# Designing a nanobody against a Rhodococcus Fic/DOC family protein

The target is a Fic/DOC family protein from Rhodococcus: MDGHFDVAHLQAIHRHLLGDLYEWAGEIRTIDTAPGDLGILHDPPAAIPAELDRVFADINSGVYVNHHSHEAFVQDLAGHWGDLTRVHPFVDGNSRTQRVFFDQLARDVGWAIEWRELSVDAVQAACNFAYVDGGTLLADLLRPRSNPSLKFPRTPSLPHPVAGP

The starting nanobody, numbered sequentially along its chain: EVQLVESGGGVVQPGGSLRLSCAASGFGFYFFYMSWVRQAPGKGPEWVSSIGRSGVYTLYADSVKGRFTISRDNSKNTLYLQMNSLRPEDTALYYCARDIRIGGVWFQDVSSQGTLVTVSS

The two are predicted to dock like this:
């Protein structure tokens, strides 16, 4: 699944993963949803387009390219993952869609996430805490489970050295 | 303990400039959107500007666009507000705040005490 790591890219992943199950695959929700038993709601449907624009503007701002440290990568990823969890753009399938999206983003900027070592329940809990801790717990889960990719960087095109895959 | 401590206020003439600083401690500064808010004498709080985690996303009240610049230095856990072309109506207590968003609403769950900016001839 190729894309520019924008809203359309996220929608395309959702459509690919869920298109055989639901006619609404790839569509932004129009009803309220809530994270489990927290007693609060995700962003209201009317706010979703503007919130996605804001989140994806930050994702595409150069933060993943201009920061090569492991800690900066973890912090940025955790913050953006927490933001998309709060926005919750689809009726269902958000977590799996986000996992694919952030795996692709991580690989594109030279990081490998060890998904086998990330419990679905632990990630869900960390995402719920992101409402008040900003992503701190999620970053703690990711930090020991993300490493530089071992692939060669593509032909250098000037002044953006990329830590491999 | 979560703390925000601001500095840089003072008295300036119209057309002057000031730079406010806000030092954060006790929390993961990088993870939070941050805001500047001001309160003029006898009035309620007025949102001035907000900034995203990386410092790239910025938003300004119409009354300050083009004159004020919000920025942050995550390596120093510090938020800034550069105020240029100051006007008498910018006179207020300025404070910084940590933002959270719940159910589509932005809340300032931690704020500083504030620093006074007075613009007068």
């Amino acid at each position: 699944m190729d894309g520019h790591f924008d809203v359309a890219h996220l929608q395309a992943i959702h459509r690919h993963l869920l298109g055989d199950l639901y006619e609404w695959a790839g569509e932004i929700r129009t009803i309220d949803t809530a994270p489990g038993d927290l007693g609060i709601l995700h962003d209201p449907p009317a706010a979703i387009p503007a919130e996605l624009d804001r989140v994806f503007a930050d994702i595409n701002s150069g933060v993943y390219v201009n920061h090569h440290s492991h800690e900066a990568f973890v912090q940025d990823l955790a913050g953006h993952w927490g933001d998309l969890t709060r926005v919750h753009p689809f009726v269902d399938g958000n977590s799996r869609t986000q996992r694919v999206f952030f795996d692709q983003l991580a690989r594109d900027v030279g990081w490998a996430i060890e998904w086998r070592e990330l419990s679905v329940d632990a990630v869900q809990a960390a995402c719920n805490f992101a409402y008040v801790d900003g992503g701190t717990l999620l970053a703690d889960l990711l930090r020991p489970r993300s490493n530089p990719s071992l692939k060669f960087p593509r032909t250098p095109s000037l002044p953006h050295p990329v830590a491999g895959p | 303990e979560v703390q925000l401590v601001e500095s840089g206020g003072g008295v300036v003439q119209p057309g002057g400039s000031l730079r406010l600083s806000c030092a954060a401690s006790g929390f993961g500064f990088y993870f939070f959107y941050m805001s500047w808010v001001r309160q003029a004498p006898g009035k309620g709080p007025e949102w001035v500007s907000s900034i995203g985690r990386s410092g790239v996303y910025t938003l300004y009240a119409d009354s300050v666009k083009g004159r004020f610049t919000i920025s942050r230095d995550n390596s120093k856990n510090t938020l800034y507000l550069q105020m240029n072309s100051l006007r008498p109506e910018d006179t207020a207590l300025y404070y910084c705040a940590r933002d959270i968003r719940i159910g589509g609403v932005w809340f300032q769950d931690v704020s500083s005490q504030g620093t006074l900016v007075t613009v007068s001839s």

All structures and binding changes here are computed predictions, not measurements.

## Around target D58 and the L41 loop

What happens when the starting binder, our first template, receives Y33H and S54K?

Prediction: Affinity is lower, so the template stays. Binder Y33 hydrogen-bonds to target R54 and rests against it, whereas the smaller histidine only grazes it. Binder K54 trades serine's hydrogen bond with target D58 for a salt bridge to D76 and contact with V63, while binder V56 leaves target S61. The new charge pair apparently cannot offset these losses.

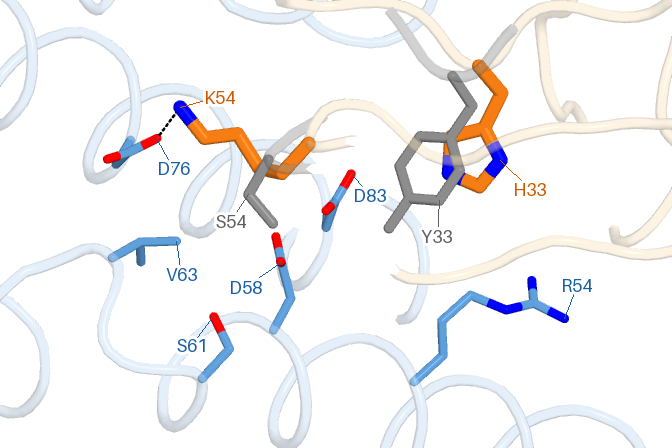
S54K and Y33H near target R54, D58 and D76, with old side chains gray, new ones orange and target residues blue. The close-ups each come from a single predicted structure, whose polar contacts are dashed; some don't hold up in repeat predictions, and the text doesn't count them.

How does a mutant with G28T, I102L and G103S compare?

Prediction: It has higher affinity and becomes the template. Binder G103 only skimmed the target loop around L41, but serine hydrogen-bonds to the L41 backbone through both its backbone and its side chain. Binder L102 lies against target Y131, where isoleucine met I40, and binder T28 just brushes target Q75. Binder R53 also gains hydrogen bonds with target D58 and G134. Securing the loop plausibly helps, though no mutation is tested alone.

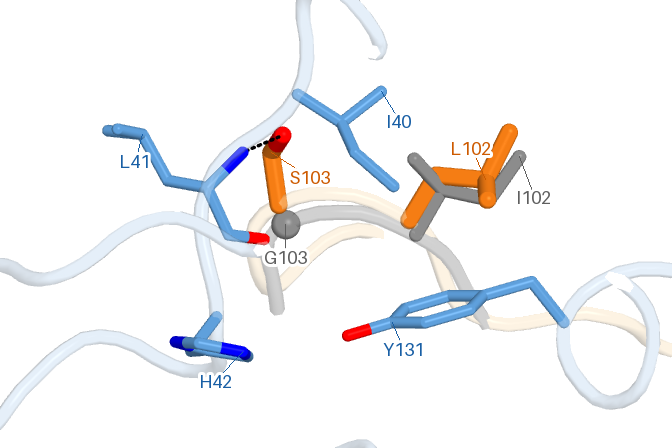
G103S and I102L beside target I40, L41, H42 and Y131.

What do Y57Q and S103Y do to this template?

Prediction: They lower affinity and are dropped. Binder Y103 reaches target D32 with a hydrogen bond and leans on L41 and P44, but gives up serine's bonds to the L41 backbone. Binder Q57 keeps tyrosine's contact with target R54 and adds a bond to its backbone. Meanwhile, binder R53 loses hydrogen bonds to target D58, G79 and G134, suggesting that the fit is disturbed beyond the mutated positions.

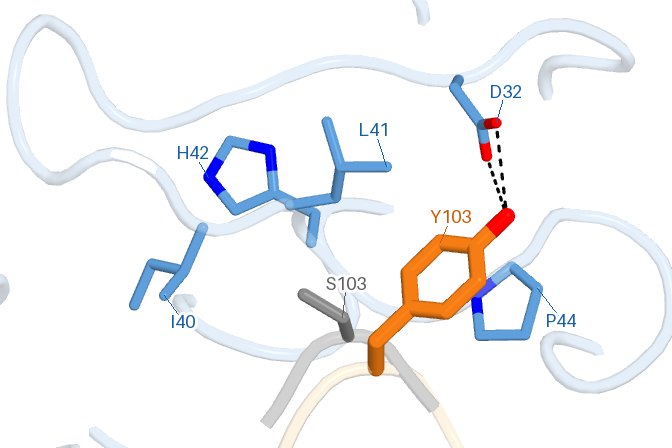
S103Y with target D32, L41 and P44.

## The patch at target D43 and E51

How does the binder fare with I100L, R101Y and S103G?

Prediction: Affinity is much lower, and the template is kept. The mutant has no reliably modelled placement, so only the old contacts can guide us. Binder R101 forms salt bridges with target D43 and E51, which neutral tyrosine cannot make, and glycine lacks the hydroxyl that binder S103 offers target L41. Either loss could matter. Binder I100 has only glancing contact with target Y131 and V132.

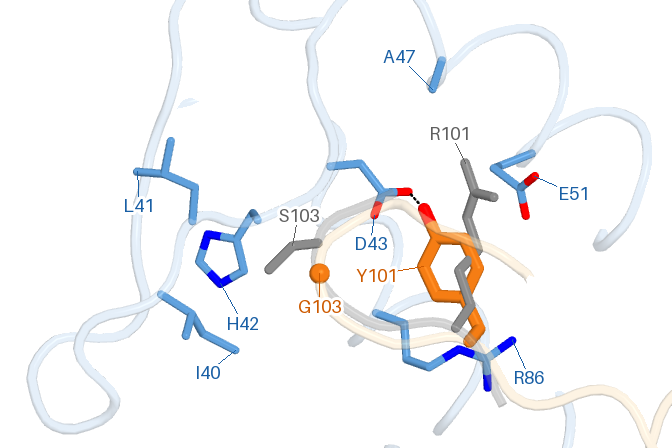
R101Y and S103G near target L41, D43, E51 and R86.

What if R101Y comes with T28A and Y33N instead?

Prediction: Again affinity is far lower, and nothing carries forward. Binder Y101 still sits against target D43, E51 and R86, but a hydrogen bond to D43 replaces the salt bridges. This suggests that filling the site is no substitute for matching its acidic residues. The shorter binder N33 also loses tyrosine's contact with target R54, which may contribute. Binder position 28 remains peripheral.

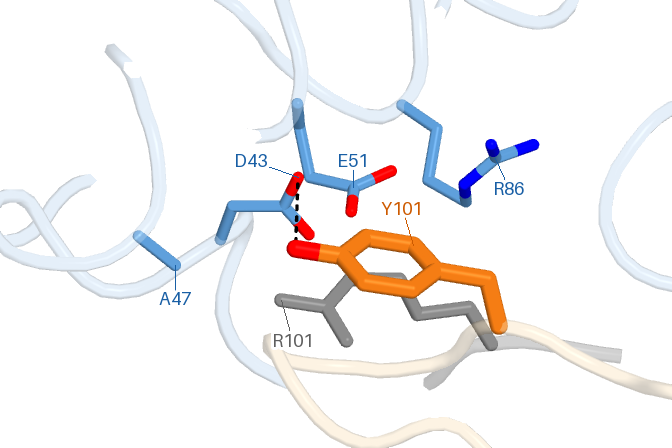
R101Y among target D43, A47, E51 and R86.

## Target Q75, D83 and the stretch around G134

Where do F32R and R53N take the binder?

Prediction: To much lower affinity, leaving the template unchanged. The mutant's position on the target is uncertain. In the template, binder F32 covers target V132, D133 and G134, while binder R53 pairs with target D83 and hydrogen-bonds to the G79 and G134 backbones. Asparagine lacks arginine's reach and charge, and a flexible, charged R32 may be a poor replacement for a flat ring.

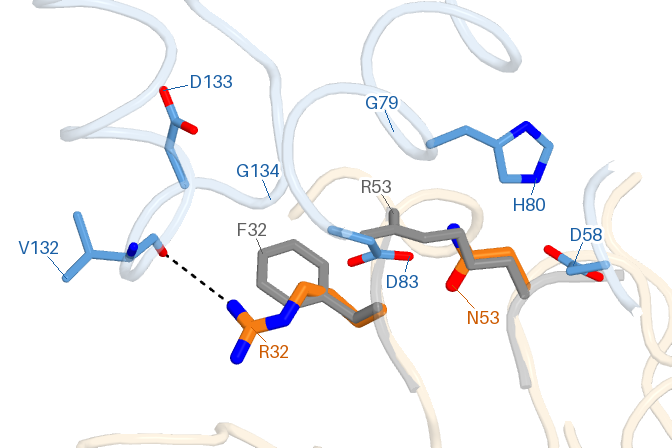
R53N and F32R with target G79, D83, V132, D133 and G134.

What is the effect of F31Y with Y57N?

Prediction: Affinity is about unchanged, and the mutant is not adopted. Binder Y31 keeps most of phenylalanine's contacts, including target Q75 and G134 through T136. Binder N57 still meets target R54 and adds a hydrogen bond to its backbone. Elsewhere, binder Y33 parts from target R54, and binder R53 loses its bond to target D58. Both mutations seem tolerated, although opposing effects could cancel.

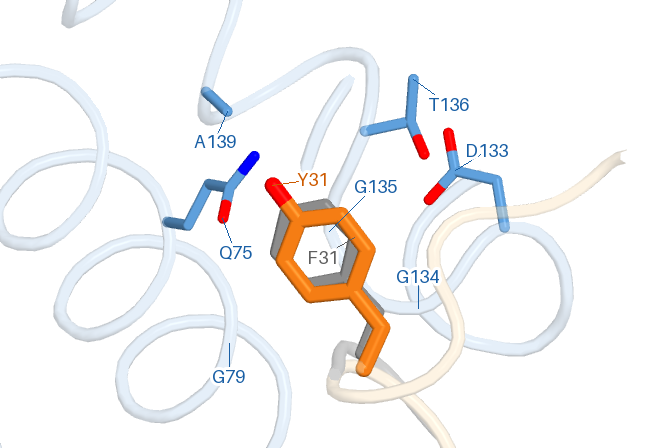
F31Y beside target Q75, G79, G134, G135 and T136.

Does the pair T28G and F29L change anything?

Prediction: Affinity is higher, and this mutant becomes the template. Binder position 28 returns to its original glycine, and neither G28 nor L29 makes a lasting target contact. Nearby, binder Y30 switches its hydrogen bond from target D76 to Q75, and binder F31 exchanges contact with target G79 for A139. The binder loop may settle differently, but the contacts do not clearly explain the gain.

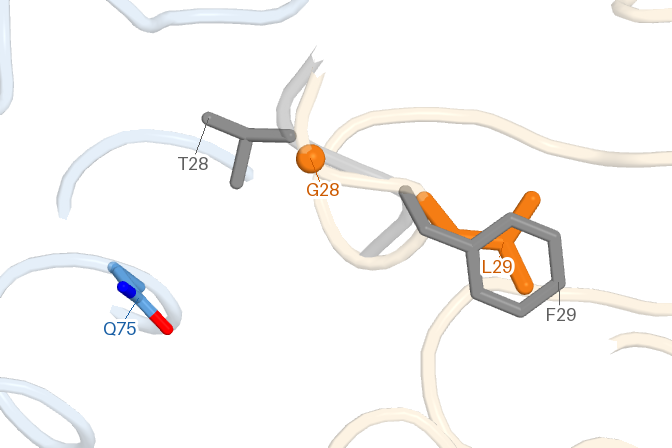
T28G and F29L with target Q75.

## From target R54 to the L41 loop

With L29, L102 and S103 in place, what follows from Y33K, S54R and W106L?

Prediction: Affinity falls sharply, so the template stands. Binder Y33 and W106 both rest on target R54, and Y33 also hydrogen-bonds to target D83. Neither replacement keeps a stable contact, and binder Y57 slides off target R54 too. The binder's new arginine at position 54 makes salt bridges with target D58 and D76, yet these apparently cannot repay the lost aromatic packing.

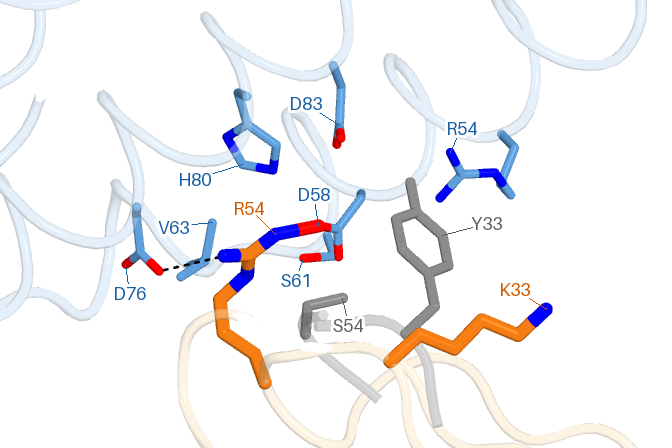
S54R and Y33K near target R54, D58, D76, H80 and D83.

How do R101K, S103L and W106D affect the template?

Prediction: They give much lower affinity and are discarded. No dependable bound arrangement emerges. Lysine keeps the charge of binder R101 but lacks its broad guanidinium group, which may be needed to span target D43 and E51. Leucine cannot reproduce the side-chain bond from binder S103 to target L41, and aspartate removes the binder W106 ring from target R54. Their individual effects cannot be separated.

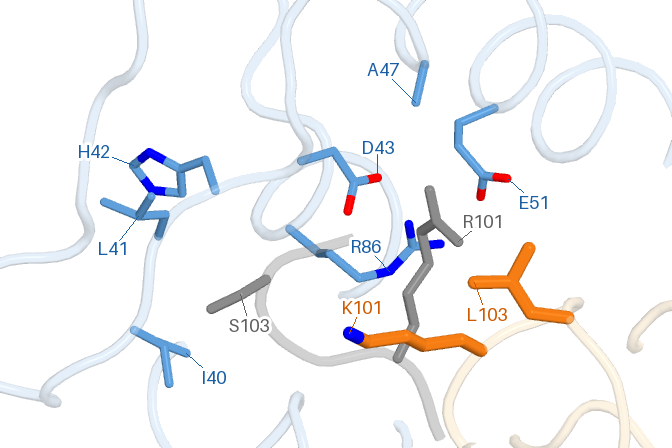
R101K and S103L laid onto the template's pose, near target L41, D43, E51 and R86.

What comes of combining G28N, L29F and S103G?

Prediction: Affinity is far lower than the template's, so none is kept. Binder G103 only brushes the target loop, without serine's hydrogen bond to L41. Binder N28 makes faint contacts and F29 has no persistent one, while binder Y30 loses its hydrogen bond to target Q75. The mutant reverses parts of both earlier gains, so either binder loop could account for the drop.

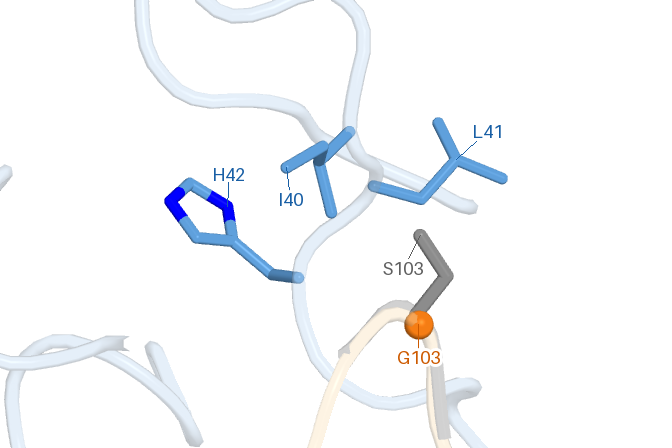
S103G beside target I40, L41 and H42.

## The acidic residues and the surface near target V132

What should we expect from F31L and R101W?

Prediction: Much lower affinity, with the template retained. The complex cannot be modelled with confidence. Tryptophan is large but uncharged, so it cannot replace the salt bridges from binder R101 to target D43 and E51. Leucine may also cover less of the surface that binder F31 occupies between target Q75 and A139.

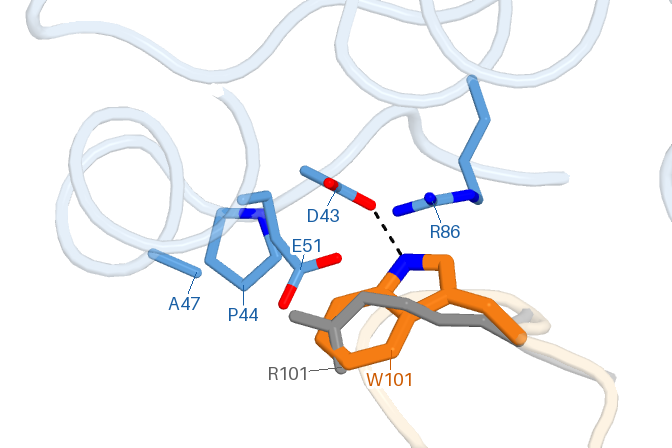
R101W among target D43, P44, A47, E51 and R86.

How does the binder respond to I100L, S103G and V105D?

Prediction: Its affinity is markedly lower, and the mutant is set aside. Binder I100 nestles against target V132, whereas the differently branched leucine scarcely reaches it. Binder G103 again lacks the bond to target L41, and binder R53 loses its bond to the target G79 backbone. Binder position 105 has no stable contact either way. The recurring drop with S103G suggests that serine matters, though other mutations always accompany it.

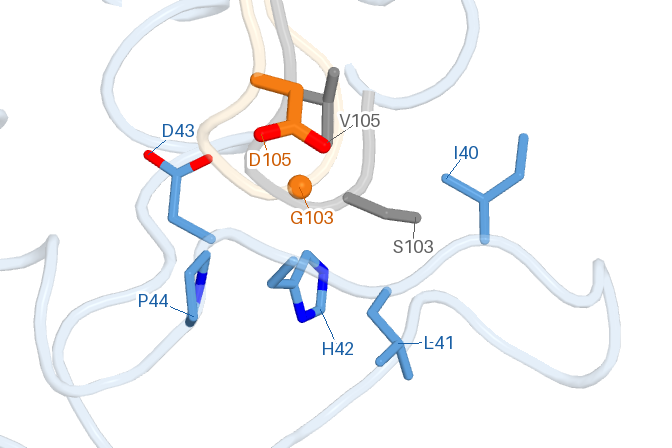
S103G and V105D with the target loop from I40 to P44.

What about Y57N, R98H and R101K together?

Prediction: Affinity is much lower, and the template holds. The mutant's placement is too uncertain to read contacts from. Y57N was tolerated alongside F31Y, and binder R98 only skims target V132, so suspicion falls on lysine's fit between target D43 and E51. However, R98H could also alter the shape of the binder loop.

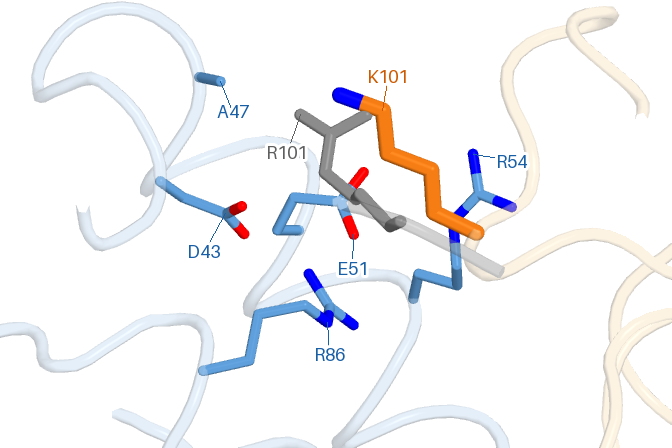
R101K laid onto the template's pose, near target D43, E51, R54 and R86.

Which way do R101E and W106Y move affinity?

Prediction: Far lower, so neither is kept. There is no trustworthy model of this complex. Glutamate removes the like-charge pairing of binder R101 with target R86, but would face the acidic target residues D43 and E51, where repulsion probably outweighs that relief. Binder Y106 also offers target R54 a smaller ring than tryptophan does.

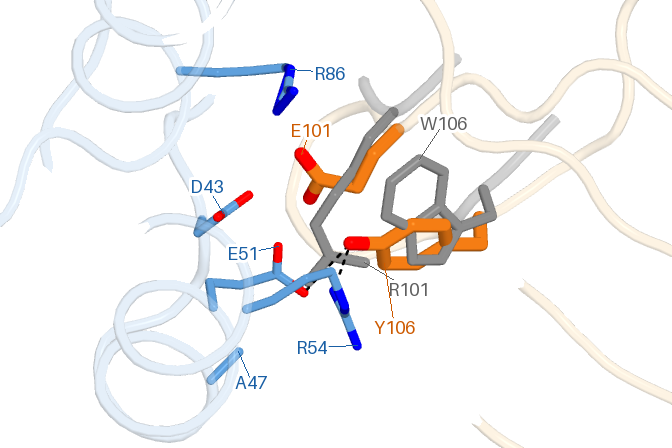
R101E and W106Y with target D43, E51, R54 and R86.

How does a mutant carrying R53Q, Y57E and I100F perform?

Prediction: Its affinity is much lower, and the template remains. This mutant also finds no convincing position on the target. Glutamine can hydrogen-bond but cannot replace the salt bridge from binder R53 to target D83. Binder E57 takes a ring away from target R54, and binder F100 may crowd target V132. Any of these could contribute.

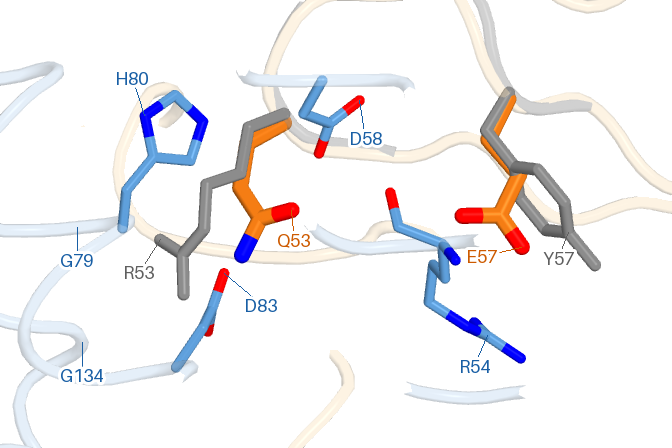
R53Q and Y57E laid onto the template's pose, near target R54, G79, D83 and G134.

## The whole interface

The best design carries F29L, I102L and G103S relative to the start. Its predicted affinity is higher than the starting nanobody's, and its interface is modelled with moderate confidence.

Its sequence is: EVQLVESGGGVVQPGGSLRLSCAASGFGLYFFYMSWVRQAPGKGPEWVSSIGRSGVYTLYADSVKGRFTISRDNSKNTLYLQMNSLRPEDTALYYCARDIRLSGVWFQDVSSQGTLVTVSS

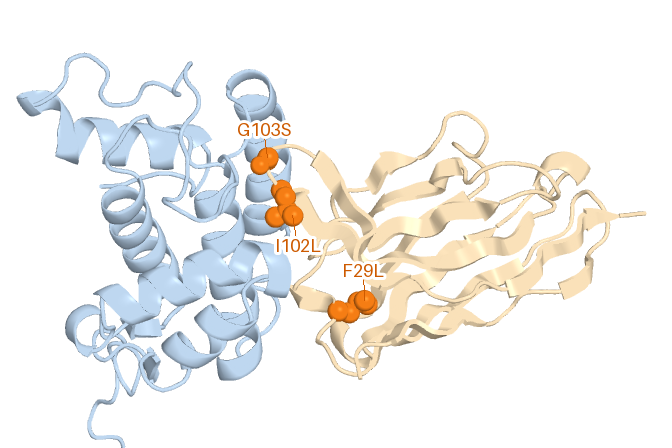
The final complex, with the target pale blue, the binder pale orange and the side chains changed by F29L, I102L and G103S as orange spheres.

The predictions favor arginine at binder position 101, bridging target D43 and E51, and at binder position 53, reaching target D83 and nearby backbone. They favor a small hydrogen-bonding serine at binder position 103 against target L41, with hydrophobic binder I100 and L102 against target V132 and Y131.

Aromatic side chains supply much of the remaining modelled interface. Binder Y30, F31 and F32 cover target Q75 and the stretch around G134, while binder Y33, Y57 and W106 gather around target R54, close to where binder S54 bonds to target D58. The binder seems to tolerate Y31 with N57, and L29 may help indirectly.

The predictions argue against replacing either key arginine, putting glycine or a bulky residue at binder position 103, or trading the rings around target R54 for new salt bridges from binder position 54. Because every mutant combines mutations, these preferences for individual positions remain inferences.